# Reworking a minibinder against a Paramecium BolA-like protein

The target was a BolA-like protein from Paramecium, or possibly one domain of it.

Target sequence: MNQIKYSFCKVRNLLLQKLTQDFTPEHLSIINESNLHSVPKGSETHFKITIVSNEFENKSHILRHRSIYQSIDNLKNDYKIHAIQITAKTSNEWQKSTEVNPTPSCRGGSKVKSS

Starting minibinder, 94 residues: QSVPEPLEVFIELFEEQKSDDQKAFIIEDYMDLIAEHPEEFLGESEEAKKNFKKLKKIYKKVKKAKGAKKKLKKYLKKLVKLFKKILKQAKKDQ

A model of the two together, with the target as the first chain:
């Protein structure tokens, strides 16, 4: 077997390779959210992408998104990706957003407490 | 600063999409950007805020029309007309 039988992550991995190559990101998260929509099981049509790169320095948010769309345009068309939610930040912006609320804050129903 | 650059970029991206589903996605991305960075996209302009409310109304119908090809195309056409109207007005204000 020289081939992966399942392609559950094929498009996600191609996006990861392309965005890593084009932006040299400090942080890159690509989540297939297709299961949150009415699509067939195993679909790769809806993604949430968080990308942190200094390539976004001095670029407006619209220009950051434009550069990301340009990077992945062939993948979008070849694999018929429907939706990509993009968060594109510089390293400095990412650092600030992770520091804003360091206090753990549980929102949720039941908890096992004792901390 | 002026609205034309962000809107022009999104109109170009929208027009480049090959399918109505991809066009709907570009609109969703633009709506999310405006919500997260209203100062960049709307500034303090009351006209821009009013246009965003119109845009939001039509976009809600686009979301409901997913899977209904004729309705989706109808509402995407309405959005394109609104985008072009907003851009034309912004260029006059320059």
């Amino acid at each position: 077997m020289n081939q992966i039988k399942y392609s559950f992550c094929k498009v996600r991995n191609l996006l990861l390779q392309k965005l890593t190559q084009d932006f040299t990101p400090e942080h890159l998260s690509i989540i297939n959210e297709s299961n949150l929509h009415s699509v067939p099981k195993g679909s790769e049509t809806h993604f949430k992408i968080t990308i942190v790169s200094n390539e976004f320095e001095n670029k407006s948010h619209i220009l950051r998104h434009r550069s990301i769309y340009q990077s992945i345009d062939n993948l979008k068309n070849d694999y018929k990706i429907h939706a990509i939610q993009i968060t594109a930040k510089t390293s400095n912006e990412w650092q600030k957003s992770t520091e804003v609320n360091p206090t753990p804050s549980c929102r949720g129903g039941s908890k096992v407490k004792s901390s | 600063q002026s609205v034309p650059e962000p809107l022009e970029v999104f109109i170009e991206l929208f027009e480049e999409q090959k399918s109505d589903d991809q066009k709907a996605f570009i609109i969703e991305d633009y709506m999310d950007l405006i919500a997260e960075h209203p100062e960049e996209f709307l500034g303090e302009s009351e006209e821009a805020k009013k246009n965003f409310k119109k845009l939001k109304k039509i976009y809600k119908k686009v979301k409901k029309a997913k899977g209904a090809k004729k309705k989706l195309k109808k509402y995407l056409k309405k959005l394109v007309k609104l985008f072009k109207k907003i851009l034309k007005q912004a260029k006059k204000d320059q």

The site on the target combined a helical face (H61, I62, L63, H65, R66, Y69, K76 and N77), a strand running from A83 to I86, and the loop residues S60, I81 and H82. The binder met it mainly through helices 1 and 2. All structures and outcomes here were computed predictions, untested by experiment. Each variant changed the binder, starting from the best design so far, and was compared with that design.

## Helices 1 and 2 at the strand and helical face

Variant 1, F25→S, was in short predicted to be far better. In helix 2, the binder's F25 had rested against target A83 and I84. Serine kept the A83 contact and hydrogen-bonded to the I84 backbone. A small hydroxyl probably suited this strand because it could pair with the main chain, as a phenyl ring cannot. The change was carried forward.

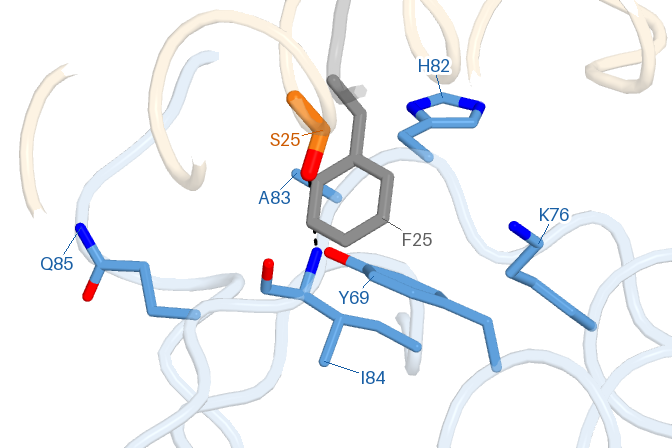
F25→S near target A83 and I84, with the old side chain gray, the new one orange and target residues blue. Only one of the repeated predictions is pictured each time, with dashes for its possible hydrogen bonds; the discussion ignores those that don't recur across predictions.

In variant 2, F10→M/L13→S/Q22→N/D29→I, the predicted grip on the target loosened sharply, and no reliable bound arrangement emerged. Binder L13 had lain against target R66 and Y69, while binder Q22 had hydrogen-bonded to the target backbone at I81 and H82. Binder D29 had bonded to target H65, Y69 and the I86 backbone, which an isoleucine side chain cannot do. Any of these changes could have contributed, and all were dropped.

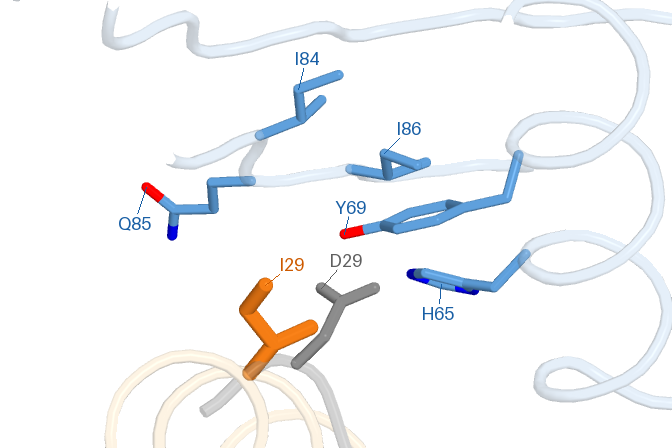
D29→I beside target H65, Y69 and I84 to I86.

Under I11→L/I27→A/D29→N/I86→M, variant 3, predicted binding was improved. Binder N29 kept the hydrogen bonds to target Y69 and the I86 backbone, traded the H65 bond for packing, and added a bond to the I84 backbone. An amide donates as well as accepts hydrogen bonds, which may have suited the strand. Binder positions 11, 27 and 86 made no lasting target contact, but their share was not isolated. Binder V9 also gained target L63, while binder P6 and E12 lost contacts. All four changes were carried forward.

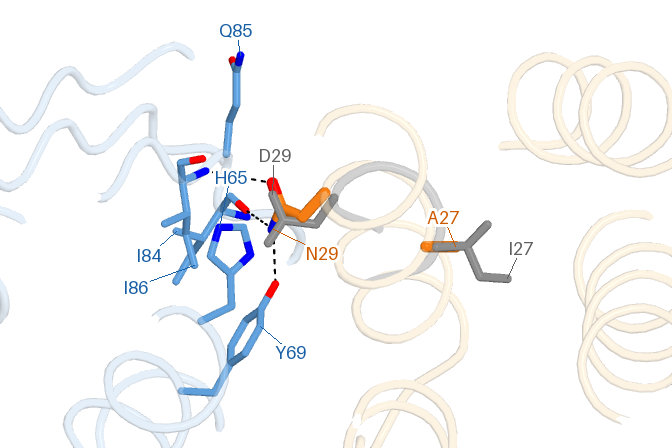
D29→N and I27→A, with target H65, Y69 and I84 to I86.

With V9→G/Q22→I/N29→R/L33→M, variant 4, modelled engagement of the target waned steeply, and the binder could not be placed with confidence. Glycine removed the side chain that had met target I62, L63 and R66. Isoleucine lacked the amide of binder Q22, and arginine was probably too long for the space beside the strand. The causes could not be separated, and the set was discarded.

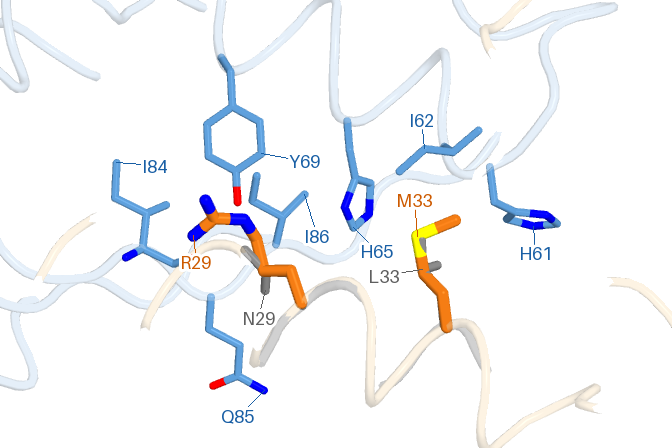
N29→R and L33→M, laid onto the earlier design's pose, near target H61, I62, H65 and Y69.

Logged D21→E/S25→Q/I26→V/F41→V as variant 5. Predicted affinity: worsened. Binder E21 gained a hydrogen bond to target H82, and binder V26 still touched target Y69. However, binder Q25 lost the bond to the target's I84 backbone, binder N29 lost its bond to target I86, and V41 no longer reached the target consistently. Poorer pairing with the strand was a plausible cause. None of the changes was kept.

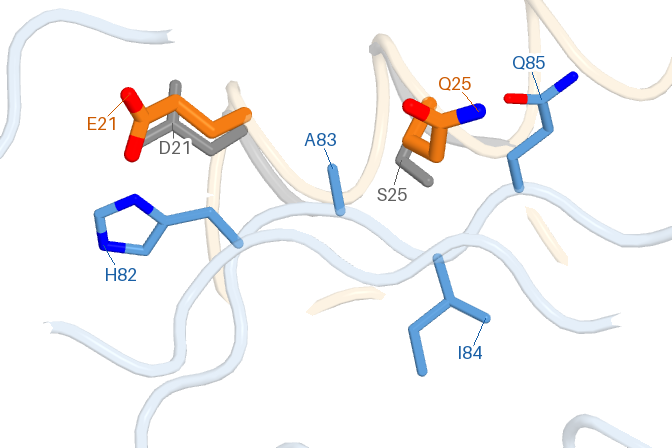
S25→Q and D21→E along target H82 to Q85.

## The rim of the interface

Carrying E44→D, the modelled complex of variant 6 appeared about as stable as that of the best design so far. Neither acid at this binder loop position held a target contact, so shortening it presumably mattered little. The binder retained E44.

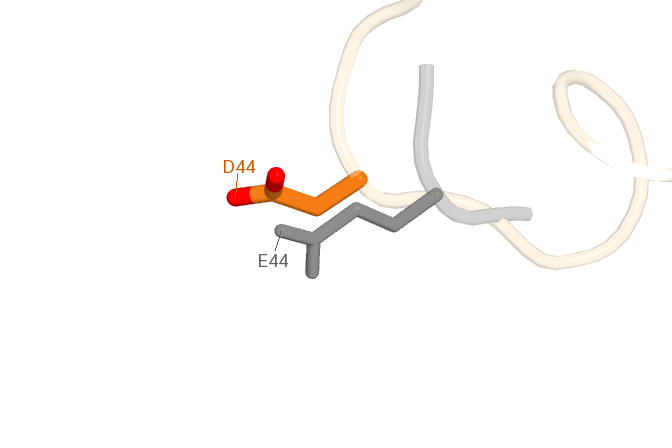
E44→D, with no target residue close enough to draw.

Variant 7 was P6→N, and in a word the prediction was neutral. In helix 1, binder P6 had only grazed target I62. Asparagine packed against it and hydrogen-bonded to target S60, while binder Q1 reached target S60 and L63. The extra contacts brought no clear benefit, and the change was not adopted.

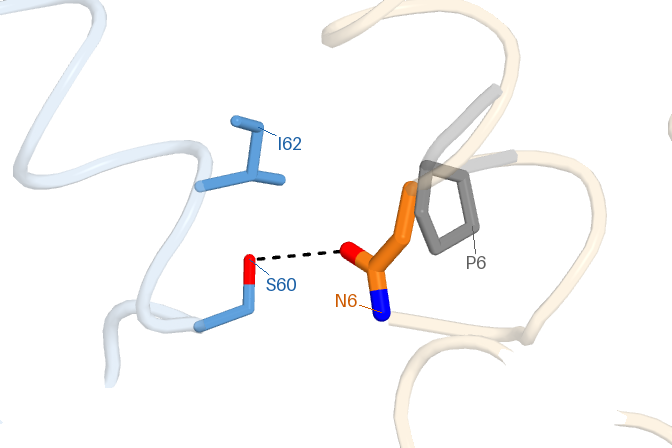
P6→N beside target S60 and I62.

The predicted grip of variant 8, E16→A/K18→E/H37→F/L55→A, neither tightened nor loosened appreciably. Binder F37 kept a ring against target H61 but gave up histidine's hydrogen bond. Binder E18 gained a bond to target N77, and binder E12 formed a salt bridge with target R66. Neither alanine settled against the target. Gains and losses may have cancelled, and the set was left behind.

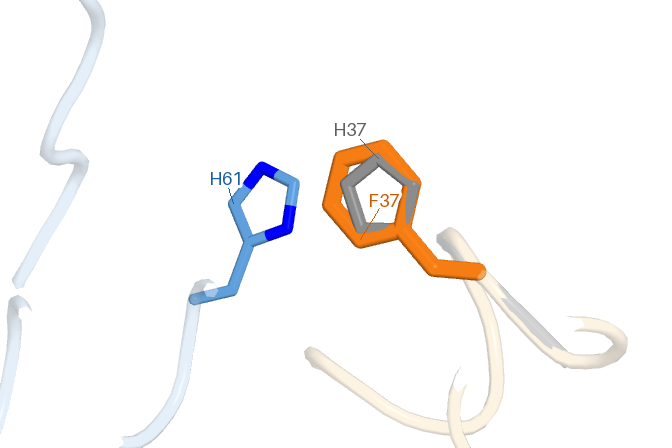
H37→F next to target H61.

## Around target Y69, I84 and I62

Under I26→T, variant 9, computed binding was preserved. Threonine, branched like isoleucine, still packed against target Y69 and added a hydrogen bond to it. Binder Q17 also reached that ring, but binder E16 came near the like-charged target D73. The new bond may only have repaid the cost of taking a hydroxyl out of water. The best design so far kept I26.

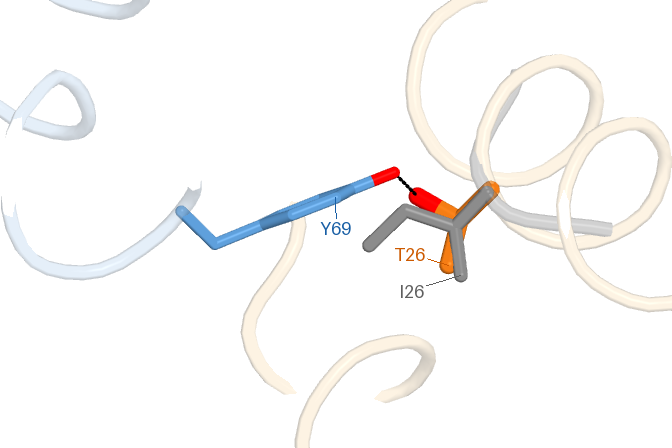
I26→T beside target Y69.

Predicted engagement by variant 10, S25→M, waned greatly. Methionine spread across target K76, H82, A83 and I84 but lost serine's hydrogen bond to the I84 backbone. Binder Q22 also lost its bond to the target's I81 backbone. This single change suggested that close backbone pairing mattered more here than broad packing, consistent with the phenylalanine and glutamine results. Serine stayed.

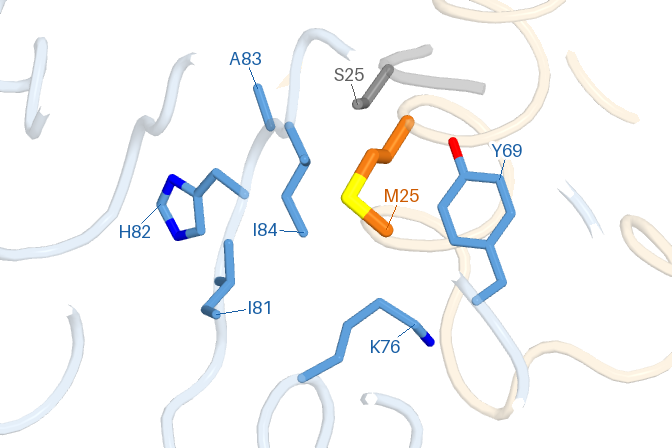
S25→M among target K76, I81, H82, A83 and I84.

Logged P6→M as variant 11. Expected affinity: maintained. Methionine lay against target I62, and binder Q1 again met target S60 and L63. With proline, asparagine and methionine faring alike, the position seemed tolerant. The change was not taken up.

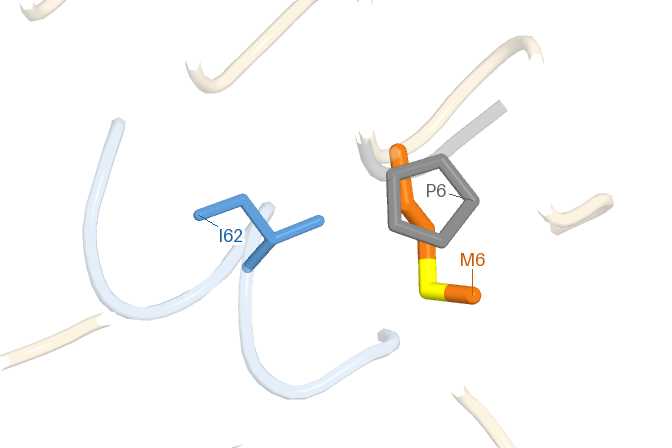
P6→M next to target I62.

Carrying V9→A/L13→F/K18→N/Y30→T, the modelled complex of variant 12 appeared less stable than that of the best design so far. Binder A9 reached only target L63, giving up I62 and R66, while the larger binder F13 covered target I62, H65, R66 and Y69. Binder N18 only brushed target N77, and binder N29 lost its bond to target Y69. These losses may have outweighed new salt bridges from binder E12 and E16 to target R66. The set was dropped.

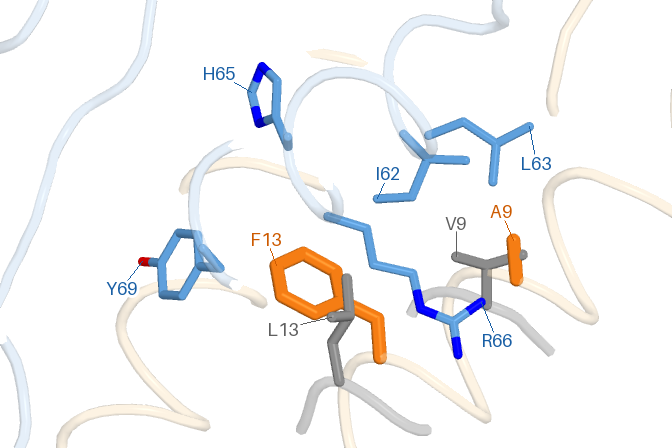
L13→F and V9→A against target I62, L63, H65, R66 and Y69.

For variant 13, P6→N/I26→T/A48→M/Y59→F, the prediction in a word was better. Binder N6 packed against target I62, binder T26 hydrogen-bonded to target Y69, and binder Q17 joined it at that ring. In binder helix 4, M48 and F59 had no persistent target contact. The changes at 6 and 26 had each been neutral alone, so the contacts did not explain the gain. All four were carried forward.

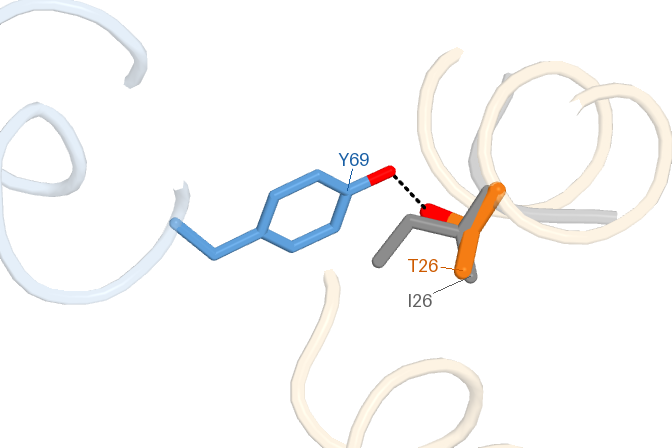
I26→T with target Y69.

In variant 14, V9→D/Q22→N/A27→I/N29→D, the computed grip loosened drastically. Binder D9 put a charge beside target I62 and lost L63 and R66. The shorter binder N22 lost the backbone bonds to target I81 and H82, and binder D29 lost the bonds to target Y69 and I84. Both nonpolar packing and backbone pairing probably suffered, and nothing was retained.

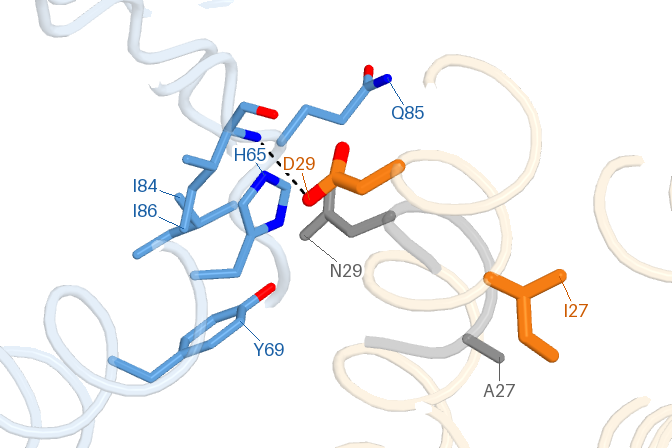
N29→D and A27→I, with target H65, Y69 and I84 to I86.

Under T26→V, variant 15, predicted binding was preserved. Swapping the hydroxyl for a methyl removed the hydrogen bond to target Y69 but kept the packing, although binder Q17 left that ring. As in variant 9, the bond seemed dispensable. Threonine remained.

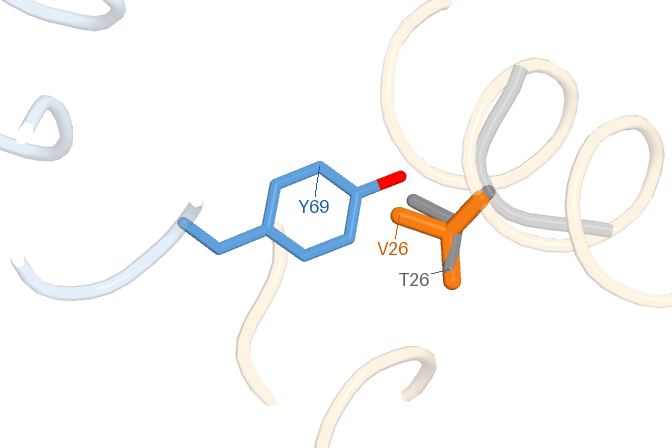
T26→V beside target Y69.

## The patch around target H61 and L63

With Q1→E/Y30→P/E36→R/E40→D, variant 16, modelled engagement waned severely, and the binder shifted on the target. Binder P30 lost the contact with target I62 and, lacking a backbone NH, may have distorted helix 2. The shorter binder D40 lost the hydrogen bonds to target H61. Binder R36 bonded to target N101, but contacts with target K76 and N77 disappeared. No change was isolated, and all were discarded.

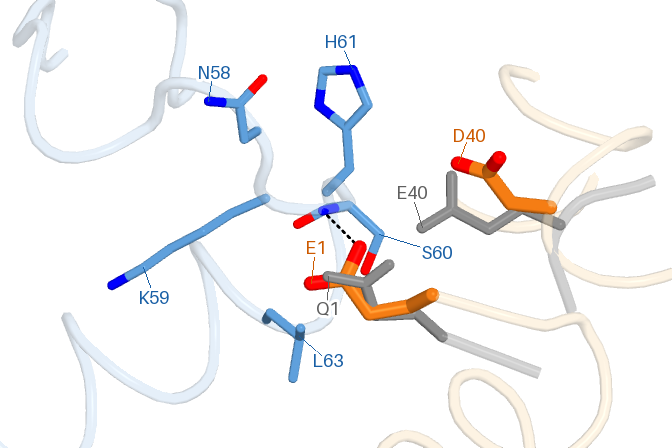
Q1→E and E40→D near target S60, H61 and L63.

Logged H37→Y as variant 17. Predicted affinity: maintained. Tyrosine, like histidine, both packed against target H61 and hydrogen-bonded to it. Together with the phenylalanine in variant 8, this suggested that several aromatic rings could serve. The binder kept H37.

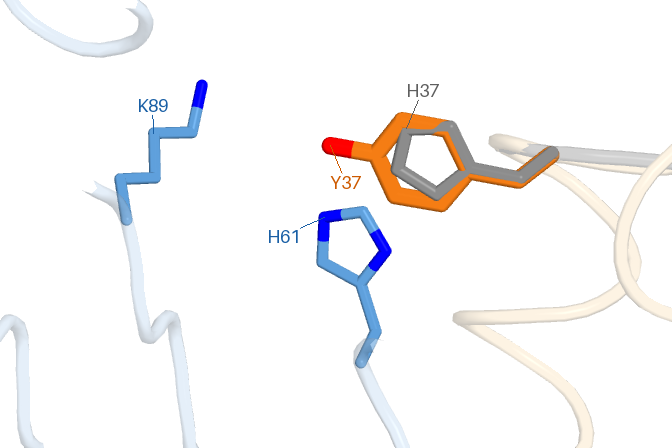
H37→Y with target H61 and K89.

Carrying V9→K/F10→R/N29→D/K66→R, the modelled complex of variant 18 appeared far less stable than that of the best design so far, with no dependable placement of the binder. Binder V9 and, lightly, F10 had touched target I62, and positive charges there probably suited neither that nonpolar surface nor nearby target R66. Aspartate again removed the hydrogen-bond donor at binder position 29, while binder position 66 had held no target contact. The set was rejected.

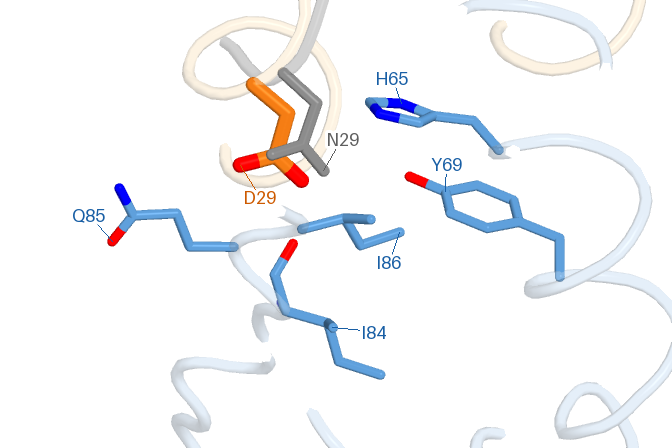
N29→D beside target H65, Y69 and I84 to I86.

## The whole interface

The overall best was variant 13, predicted to bind far better than the start, with a confidently modelled interface. It carried P6→N/I11→L/F25→S/I26→T/I27→A/D29→N/A48→M/Y59→F/I86→M.

Final sequence: QSVPENLEVFLELFEEQKSDDQKASTAENYMDLIAEHPEEFLGESEEMKKNFKKLKKIFKKVKKAKGAKKKLKKYLKKLVKLFKKMLKQAKKDQ

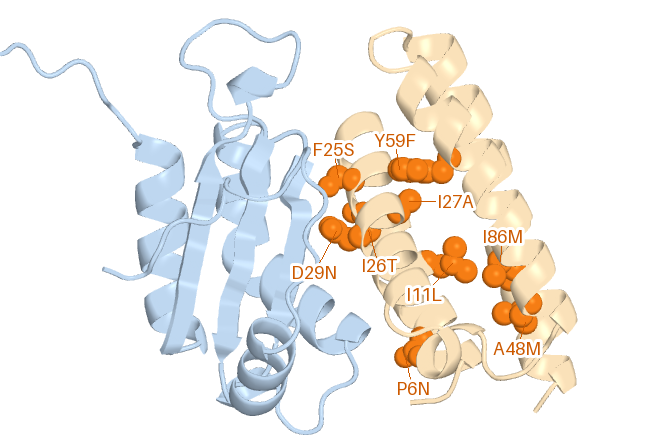
The final complex, with the target pale blue, the binder pale orange and side chains that differ from the start as orange spheres.

The predictions favored a binder whose helix 2 hydrogen-bonded to the target backbone between I81 and I86. The clearest preference, supported by single changes, was for a small serine at binder position 25. Binder N29, bridging target Y69 and the strand, and binder Q22, reaching target I81 and H82, also appeared favored, though they were changed only in combinations.

On the helical face, the favored designs set nonpolar binder V9, L13 and L33 against the target surface from H61 to Y69, with binder Y30 at target I62 and binder E40 bonding to target H61. Binder position 26 accepted isoleucine, threonine or valine, position 37 accepted different aromatic rings, and position 6 was permissive.

The predictions argued against bulk at binder position 25. Less directly, they argued against charged or very small residues at 9, replacing the amides at 22 and 29, and proline within helix 2. Extra contacts alone did not reliably improve predicted binding, especially when they came at the expense of hydrogen bonds to the target's backbone.